Designing a minibinder for a SnoaL-like protein

The target is a SnoaL-like domain-containing protein from Xylariales.

Target sequence: MAAPQETSSSLAQKKLKTREFYQSYLDACNDQDWDRMQQFYALPHVLVDGEPRTPSQLIERAKSMVAGFADWRLEIWHFAVDGDLIYVHLKLGGTHTAAFHGVEPTGRRVDTTEFALYRLVDGKFVEIWPMLNMEAVMSQIQ

Starting binder sequence: MTKKQREALDFYLKVMKVLDERKPELSPDSIDEIRDFAKRAVADVLKIDTLDDGEKTAEELKKQL

Co-folded model of the target and the binder:
């Protein structure tokens, strides 16, 4: 009785486990559970596009988003991982129900996508490269 | 080039650039997975049926830059 091929099986298991971890982070974000969300970020800071940001700063950015879109939600569309790098293509959106970046609420639905990369070390995000196209968000509420 | 084509192309090029920088440290299987991820993202955004056609479209769009 032959054991499963370890290289292919091991890679698939690592991808699945990493995807489940990343989903738990999105669950915290979607639940607007700021205490749980901040536990995913490295201390004393995460590098965002190479610039240090504290977990508090990242949470404040998330709060700013949901202040304009109380039902803001993210879900995985495409996912890949190579060692310590997570590659993700997200579907995201919400309803414009409060002032956001100088635009008074329109009630309009925003639906867009985001590409992002994350570096994951010892269960913490140490670096993030977010690629949200804010122009795409703003064009849908103007 | 349409807005969706440009968005798909920009993502594809970003992933390929990151992949090129990391190739010396990655296994062939990991390289193939990331390449397929980039092709699938293009194909799904642009509603193209196959990964190969997604890649071909991305390379054709690149020539317009």
């Amino acid at each position: 009785m032959a054991a499963p091929q370890e290289t292919s099986s091991s890679l698939a298991q690592k991808k699945l486990k990493t995807r489940e971890f990343y989903q738990s982070y999105l669950d915290a974000c979607n639940d607007q559970d700021w205490d749980r969300m901040q536990q995913f970020y490295a201390l004393p800071h995460v590098l965002v596009d190479g610039e240090p940001r504290t977990p508090s700063q990242l949470i404040e950015r998330a709060k700013s988003m949901v202040a304009g879109f109380a039902d803001w939600r993210l879900e995985i569309w495409h996912f890949a991982v190579d060692g310590d790098l997570i590659y993700v293509h997200l579907k995201l959106g919400g309803t414009h129900t409060a002032a956001f970046h100088g635009v008074e609420p329109t009630g309009r639905r925003v639906d867009t996508t985001e590409f992002a990369l994350y570096r994951l070390v010892d269960g913490k995000f140490v670096e993030i490269w977010p690629m949200l196209n804010m122009e795409a968000v703003m064009s849908q509420i103007q | 080039m349409t807005k969706k084509q440009r968005e798909a192309l920009d993502f594809y090029l970003k992933v390929m650039k990151v992949l090129d920088e990391r190739k010396p440290e990655l296994s062939p299987d990991s390289i193939d997975e990331i390449r397929d991820f980039a092709k699938r993202a293009v194909a799904d955004v642009l509603k193209i049926d196959t990964l190969d056609d997604g890649e071909k479209t991305a390379e054709e769009l690149k020539k317009q830059l």

All structures and outcomes here come from computation, not from measurements of binding.

Q: Arg22, in the binder's first helix, rests against target Leu85, near the similarly charged Arg119. What happens on changing Arg22 to Glu?

A: The replacement is predicted to be severely damaging, and no reliable binding position emerges. Glutamate may be repelled by the target's nearby Asp82 and Asp84. The starting design stays.

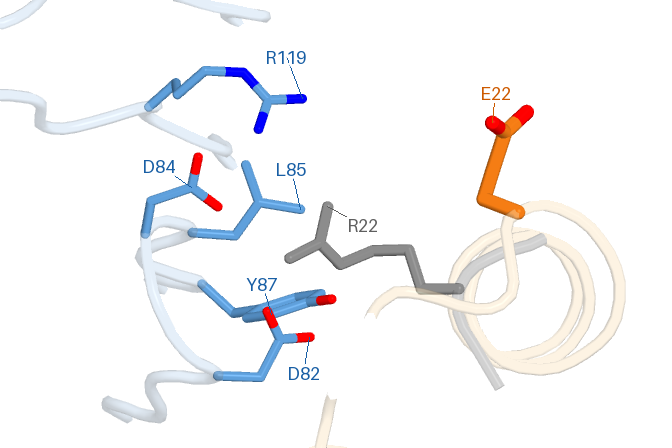
Arg22 to Glu, overlaid on the earlier pose, with the old side chain gray, the new one orange, and target residues including Asp82, Leu85 and Arg119 blue. Dashes in these pictures mark polar contacts in a single prediction; a bond that most other predictions lack is treated as absent in the text.

Q: Binder Val18, also in the first helix, touches target Leu117. How does Val18 to Phe fare?

A: It is predicted to impair binding greatly and is dropped. The binder's placement becomes uncertain, perhaps because a rigid aromatic ring fits poorly here.

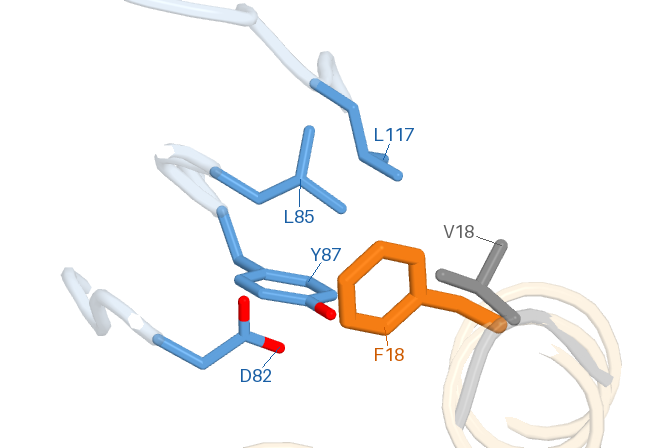
Val18 to Phe, overlaid on the earlier pose, near target Leu85 and Leu117.

Q: Phe37, in the binder's second helix, lies against target His78, Phe79, Ala80 and Tyr87. What does Phe37 to Trp do?

A: This mutant is inferior by the score, so Phe stays. It cannot be docked with confidence, which suggests that the larger double ring crowds the site.

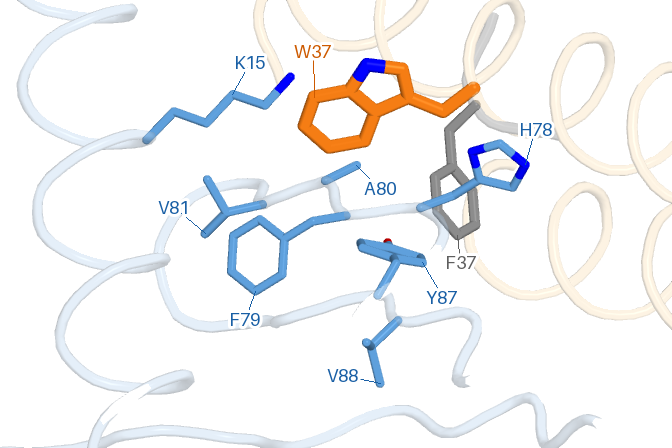
Phe37 to Trp, overlaid on the earlier pose, near target His78, Phe79, Ala80 and Tyr87.

Q: What about binder Val18 to Leu, at the position touching target Leu117?

A: It is predicted to boost binding greatly and becomes the best design so far. The binder shifts, and Leu18 meets target Leu85. Binder Phe11 gains target Ala116 and Leu117, binder Lys14 reaches target Trp129, and binder Arg22 moves away from target Arg119. A longer, flexible hydrophobic side chain seems to seat the helix better.

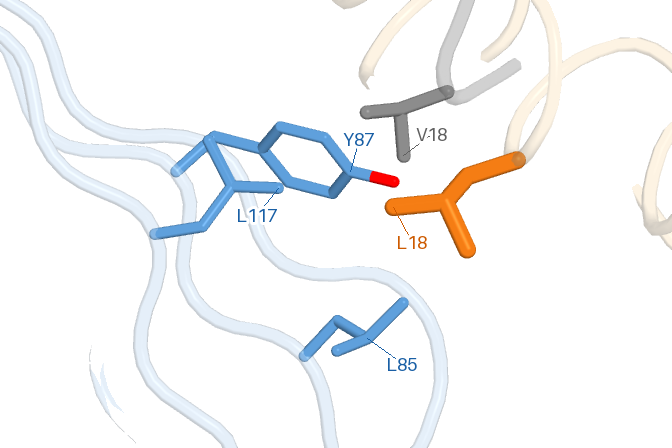
Val18 to Leu beside target Leu85, Tyr87 and Leu117.

Q: Binder Phe11 covers target Phe115, Ala116, Leu117 and Met131. In the second helix, Arg40 touches target His78, His89 and Phe115, and Asp44 also touches Phe115. What follows from combining Phe11 to Tyr, Arg40 to Tyr and Asp44 to Gln?

A: The combination is computed to be highly unfavorable and is discarded. The binder shifts: Tyr11 keeps only Met131, Tyr40 has no lasting partner, and Gln44 grazes target Thr113. Lost packing around Phe115 may be responsible, but no single replacement can be blamed.

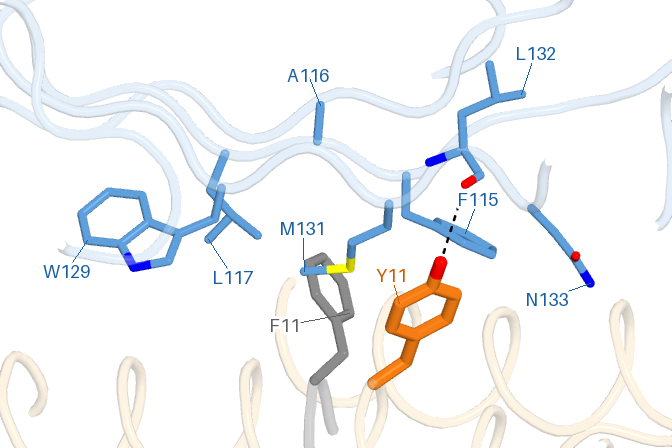
Phe11 to Tyr near target Phe115, Leu117 and Met131.

Q: Binder Arg22 now forms a salt bridge with target Asp82, while Phe11 and Asp44 both touch target Phe115. How do Phe11 to Val, Arg22 to Lys and Asp44 to Ser fare together?

A: They are predicted to diminish binding sharply and are not kept. No dependable complex emerges. Valine covers less surface and lysine has fewer hydrogen-bonding options than arginine, though these effects cannot be separated.

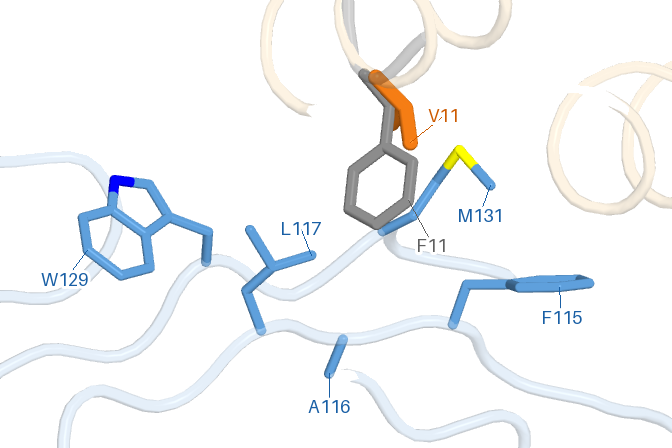
Phe11 to Val, overlaid on the earlier pose, near target Phe115, Leu117 and Met131.

Q: Leu26, in the loop between the binder's helices, leans on target Asp82. What is the effect of Leu26 to Met?

A: The replacement is predicted to be advantageous and is carried forward. Met26 keeps that contact, and its backbone hydrogen-bonds to target Gln5. Binder Arg22 adds a hydrogen bond to the backbone of target Asp82, a salt bridge with Asp84 and contact with Leu85. The unbranched methionine may let this region settle closer.

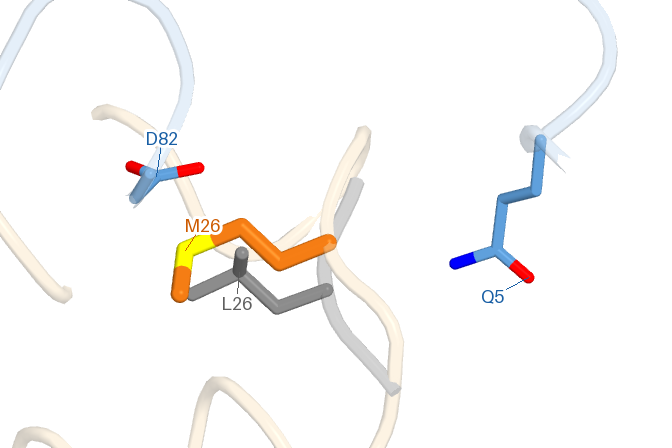
Leu26 to Met with target Gln5 and Asp82.

Q: Ile34, in the binder's second helix, sits against target Tyr87. What comes of Ile34 to Thr?

A: The mutant is far inferior by the score, and Ile stays. Thr34 still touches Tyr87, and binder Lys14 gains a salt bridge with target Asp49, so the contacts alone do not explain the drop. A smaller, polar side chain probably covers the ring less well.

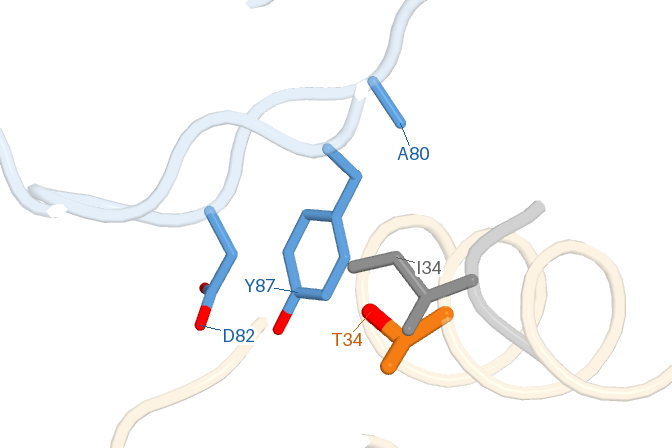
Ile34 to Thr near target Ala80, Asp82 and Tyr87.

Q: Further along that helix, binder Ala41 touches target Phe115. What does Ala41 to Gly bring?

A: In this design it is predicted to be very damaging and is set aside. Gly41 hardly reaches Phe115. Binder Lys14 gains target Met131, but binder Phe11 loses target Ala116 and Leu117, and binder Val15 also loses Leu117. Removing the methyl group may loosen the packing in this sequence context.

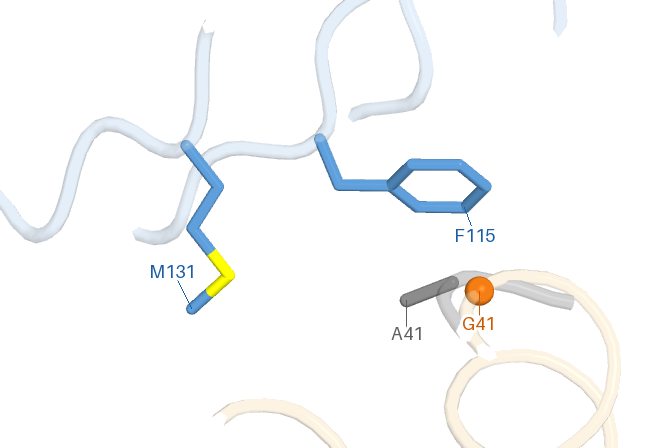
Ala41 to Gly beside target Phe115 and Met131.

Q: Glu7, early in the binder's first helix, just brushes target Met131. How does Glu7 to Leu compare?

A: It is predicted to be tolerated, without a clear gain, and is not adopted. Leu7 contacts target Met131, Leu132 and Asn133, but binder Lys14 leaves target Trp129 and binder Leu18 leaves target Leu85. Gains and losses may cancel.

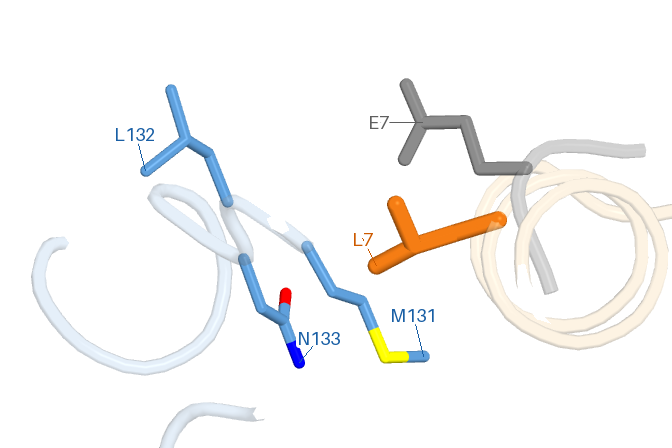
Glu7 to Leu with target Met131, Leu132 and Asn133.

Q: Binder Arg22 pairs with target Asp82 and Asp84 and touches Leu85, with Arg119 nearby. What happens with Arg22 to Leu?

A: Binding is predicted to be greatly impaired, so Arg stays. The mutant has no well-defined position on the target, probably because leucine cannot supply the salt bridges or the hydrogen bond.

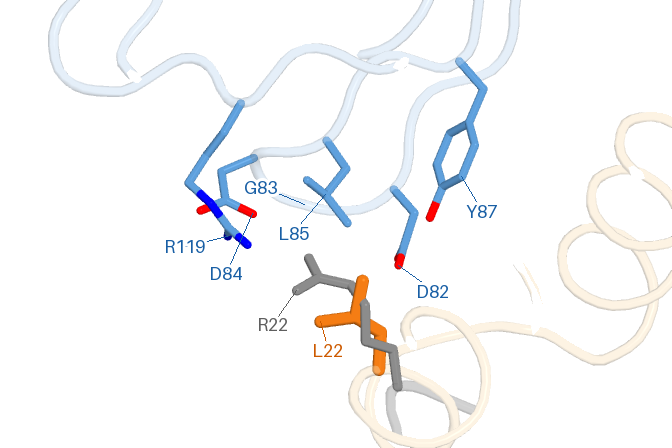
Arg22 to Leu, overlaid on the earlier pose, near target Asp82, Asp84 and Leu85.

Q: Ala8, in the binder's first helix, makes only glancing contact with target Met131. What does Ala8 to Ile do?

A: The change is computed to be neutral and is left out. Ile8 rests on Met131, and binder Lys4 reaches target Glu135. Extra packing at this edge apparently adds little.

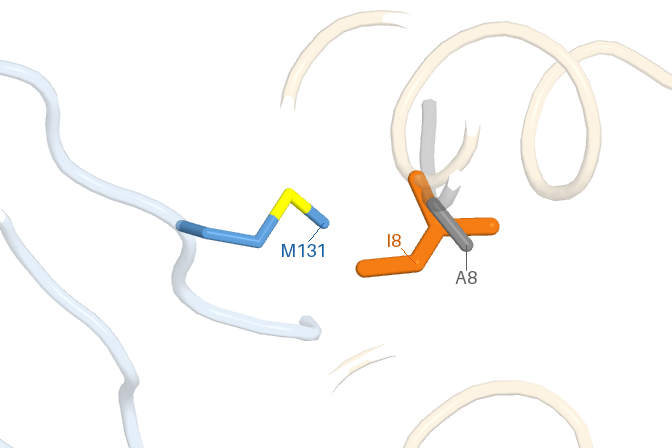
Ala8 to Ile beside target Met131.

Q: How does Arg22 to Gln fare, at the binder position facing target Asp82 and Asp84?

A: It is computed to be strongly unfavorable and is dropped. The docking is unreliable. Glutamine can form hydrogen bonds, but this acidic patch seems to need arginine's charge and reach.

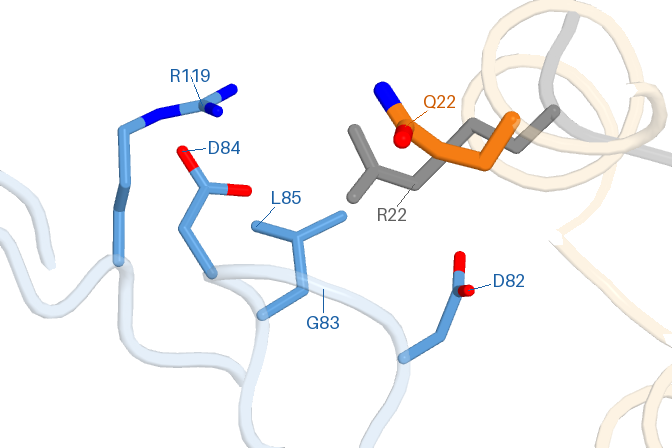
Arg22 to Gln, overlaid on the earlier pose, near target Asp82, Asp84 and Arg119.

Q: Binder Met26 touches target Asp82 and bonds through its backbone to Gln5. What follows from Met26 to Phe?

A: A large loss of binding is predicted, and Met remains. No convincing arrangement is found, perhaps because the loop cannot accommodate a stiff ring.

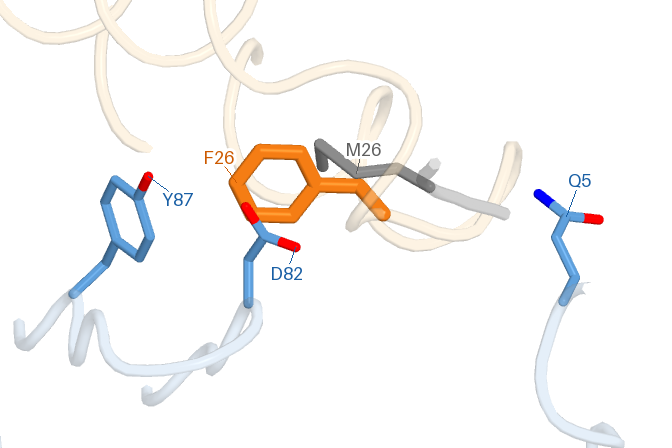
Met26 to Phe, overlaid on the earlier pose, near target Gln5, Asp82 and Tyr87.

Q: Binder Ala8 grazes target Met131, Phe11 covers the target patch around Phe115, and Leu18 touches target Leu85. What is the result of Ala8 to Asp, Phe11 to Gln and Leu18 to Phe together?

A: The mutant is much inferior by the score and is discarded. Its placement is uncertain. Polar groups probably suit this hydrophobic surface poorly, and Phe18 has already fared badly alone, but the individual contributions are unknown.

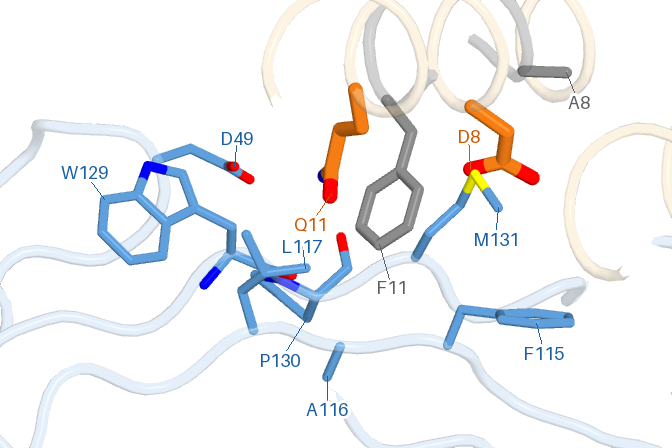
Phe11 to Gln and Ala8 to Asp, overlaid on the earlier pose, near target Phe115, Trp129 and Met131.

Q: Val45, in the binder's second helix, contacts target Met131. What about Val45 to Met?

A: It is predicted to improve binding, giving a new best design so far. Met45 reaches both Met131 and Asn133 of the target, and binder Glu7 settles against Met131, although binder Asp44 loses a hydrogen bond to target His89. The longer side chain probably covers more of this surface.

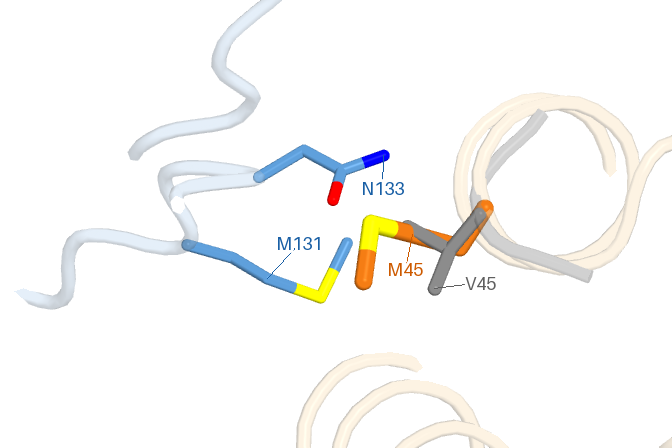
Val45 to Met with target Met131 and Asn133.

Q: Asp36, in the same binder helix, has no consistent target partner. What does Asp36 to Asn do?

A: It is predicted to leave binding about the same and is not kept. Asn36 also finds no partner, so the charge here probably matters little.

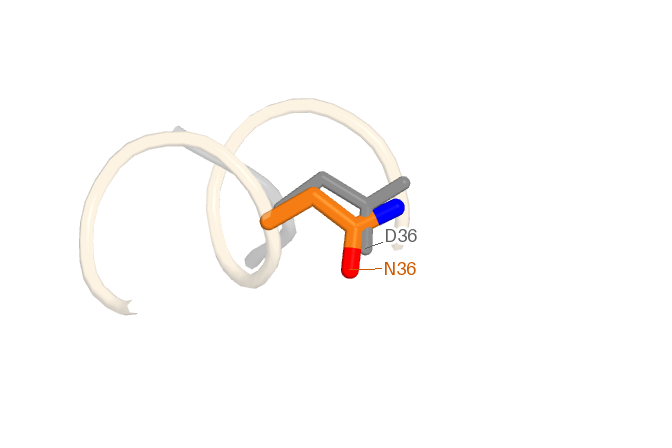
Asp36 to Asn, with no target residue near enough to draw.

Q: Binder Lys14 lies on target Trp129, Ser30 in the second helix has no regular partner, and Ala41 touches target Phe115. How do Lys14 to Gln, Ser30 to Asp and Ala41 to Gly fare together?

A: The combination is superior by the score and is carried forward whole. Gln14 keeps Trp129, Asp30 forms a salt bridge with target Lys15, and Gly41 skims target Phe115 and Met131. Binder Phe11 gains Trp129, and Leu18 takes over contact with target Leu117 from Phe11 and Val15. The new charge pair may help, but no replacement can be credited individually. Gly41 alone was predicted to be very damaging, so its effect may be offset or altered here.

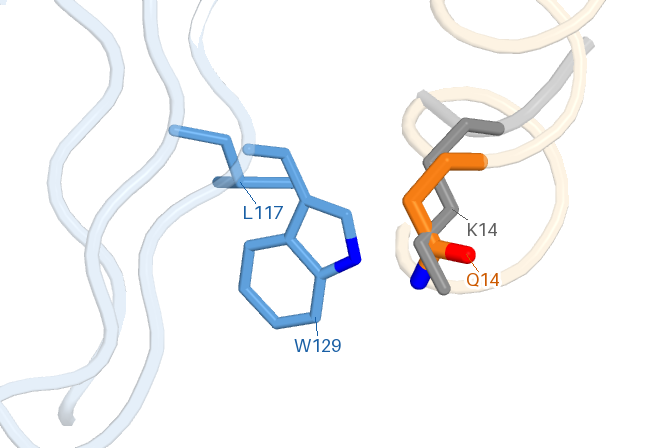
Lys14 to Gln near target Leu117 and Trp129.

Q: Glu25, at the end of the binder's first helix, makes no lasting target contact. What comes of Glu25 to Asp?

A: The replacement is predicted to be tolerated, with no real change, and is not adopted. Asp25 likewise stays free of the target. Binder Arg22 regains contacts around target Asp82, Asp84 and Leu85, without evident benefit.

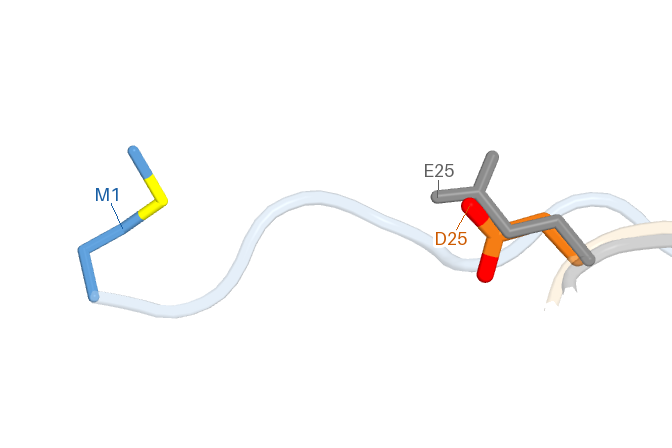
Glu25 to Asp with target Met1.

The best design overall carries Lys14 to Gln, Val18 to Leu, Leu26 to Met, Ser30 to Asp, Ala41 to Gly and Val45 to Met. It is far superior to the start by the score, and its interface is modelled with confidence.

Final binder sequence: MTKKQREALDFYLQVMKLLDERKPEMSPDDIDEIRDFAKRGVADMLKIDTLDDGEKTAEELKKQL

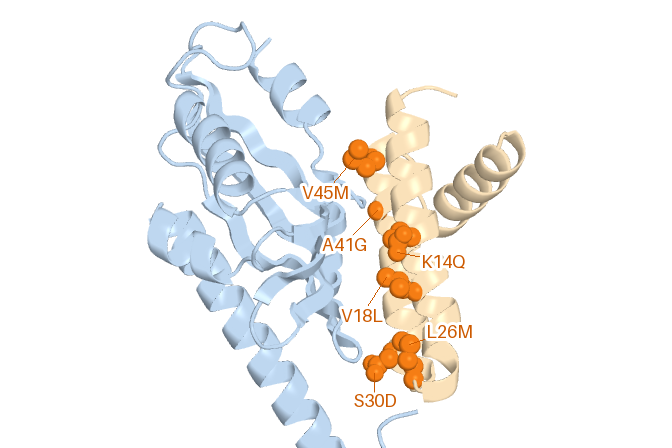
The whole final complex, with the target pale blue, the binder pale orange, and side chains that differ from the start as orange spheres.

The predictions favor a binder that covers the target's strands with well-fitted hydrophobic side chains. These are Phe11 over target Phe115, Trp129 and Met131, Leu18 against Leu85 and Leu117, Ile34 and Phe37 on Tyr87, and Met45 by Met131 and Asn133. In the binder's loop, they favor a flexible Met26 beside target Asp82.

Among charged residues, they favor Arg22 facing target Asp82. The final model also pairs binder Asp30 with target Lys15 and binder Lys4 with target Glu135, though neither pairing is tested alone. Binder positions 7, 8, 25 and 36 accept the single replacements tried, without gain.

The predictions argue against acidic or neutral residues at binder position 22, Phe at 18 or 26, Trp at 37, Thr at 34, and Gly at 41 on its own. Every mutant lacking Phe11 also fares poorly, though always with other replacements alongside.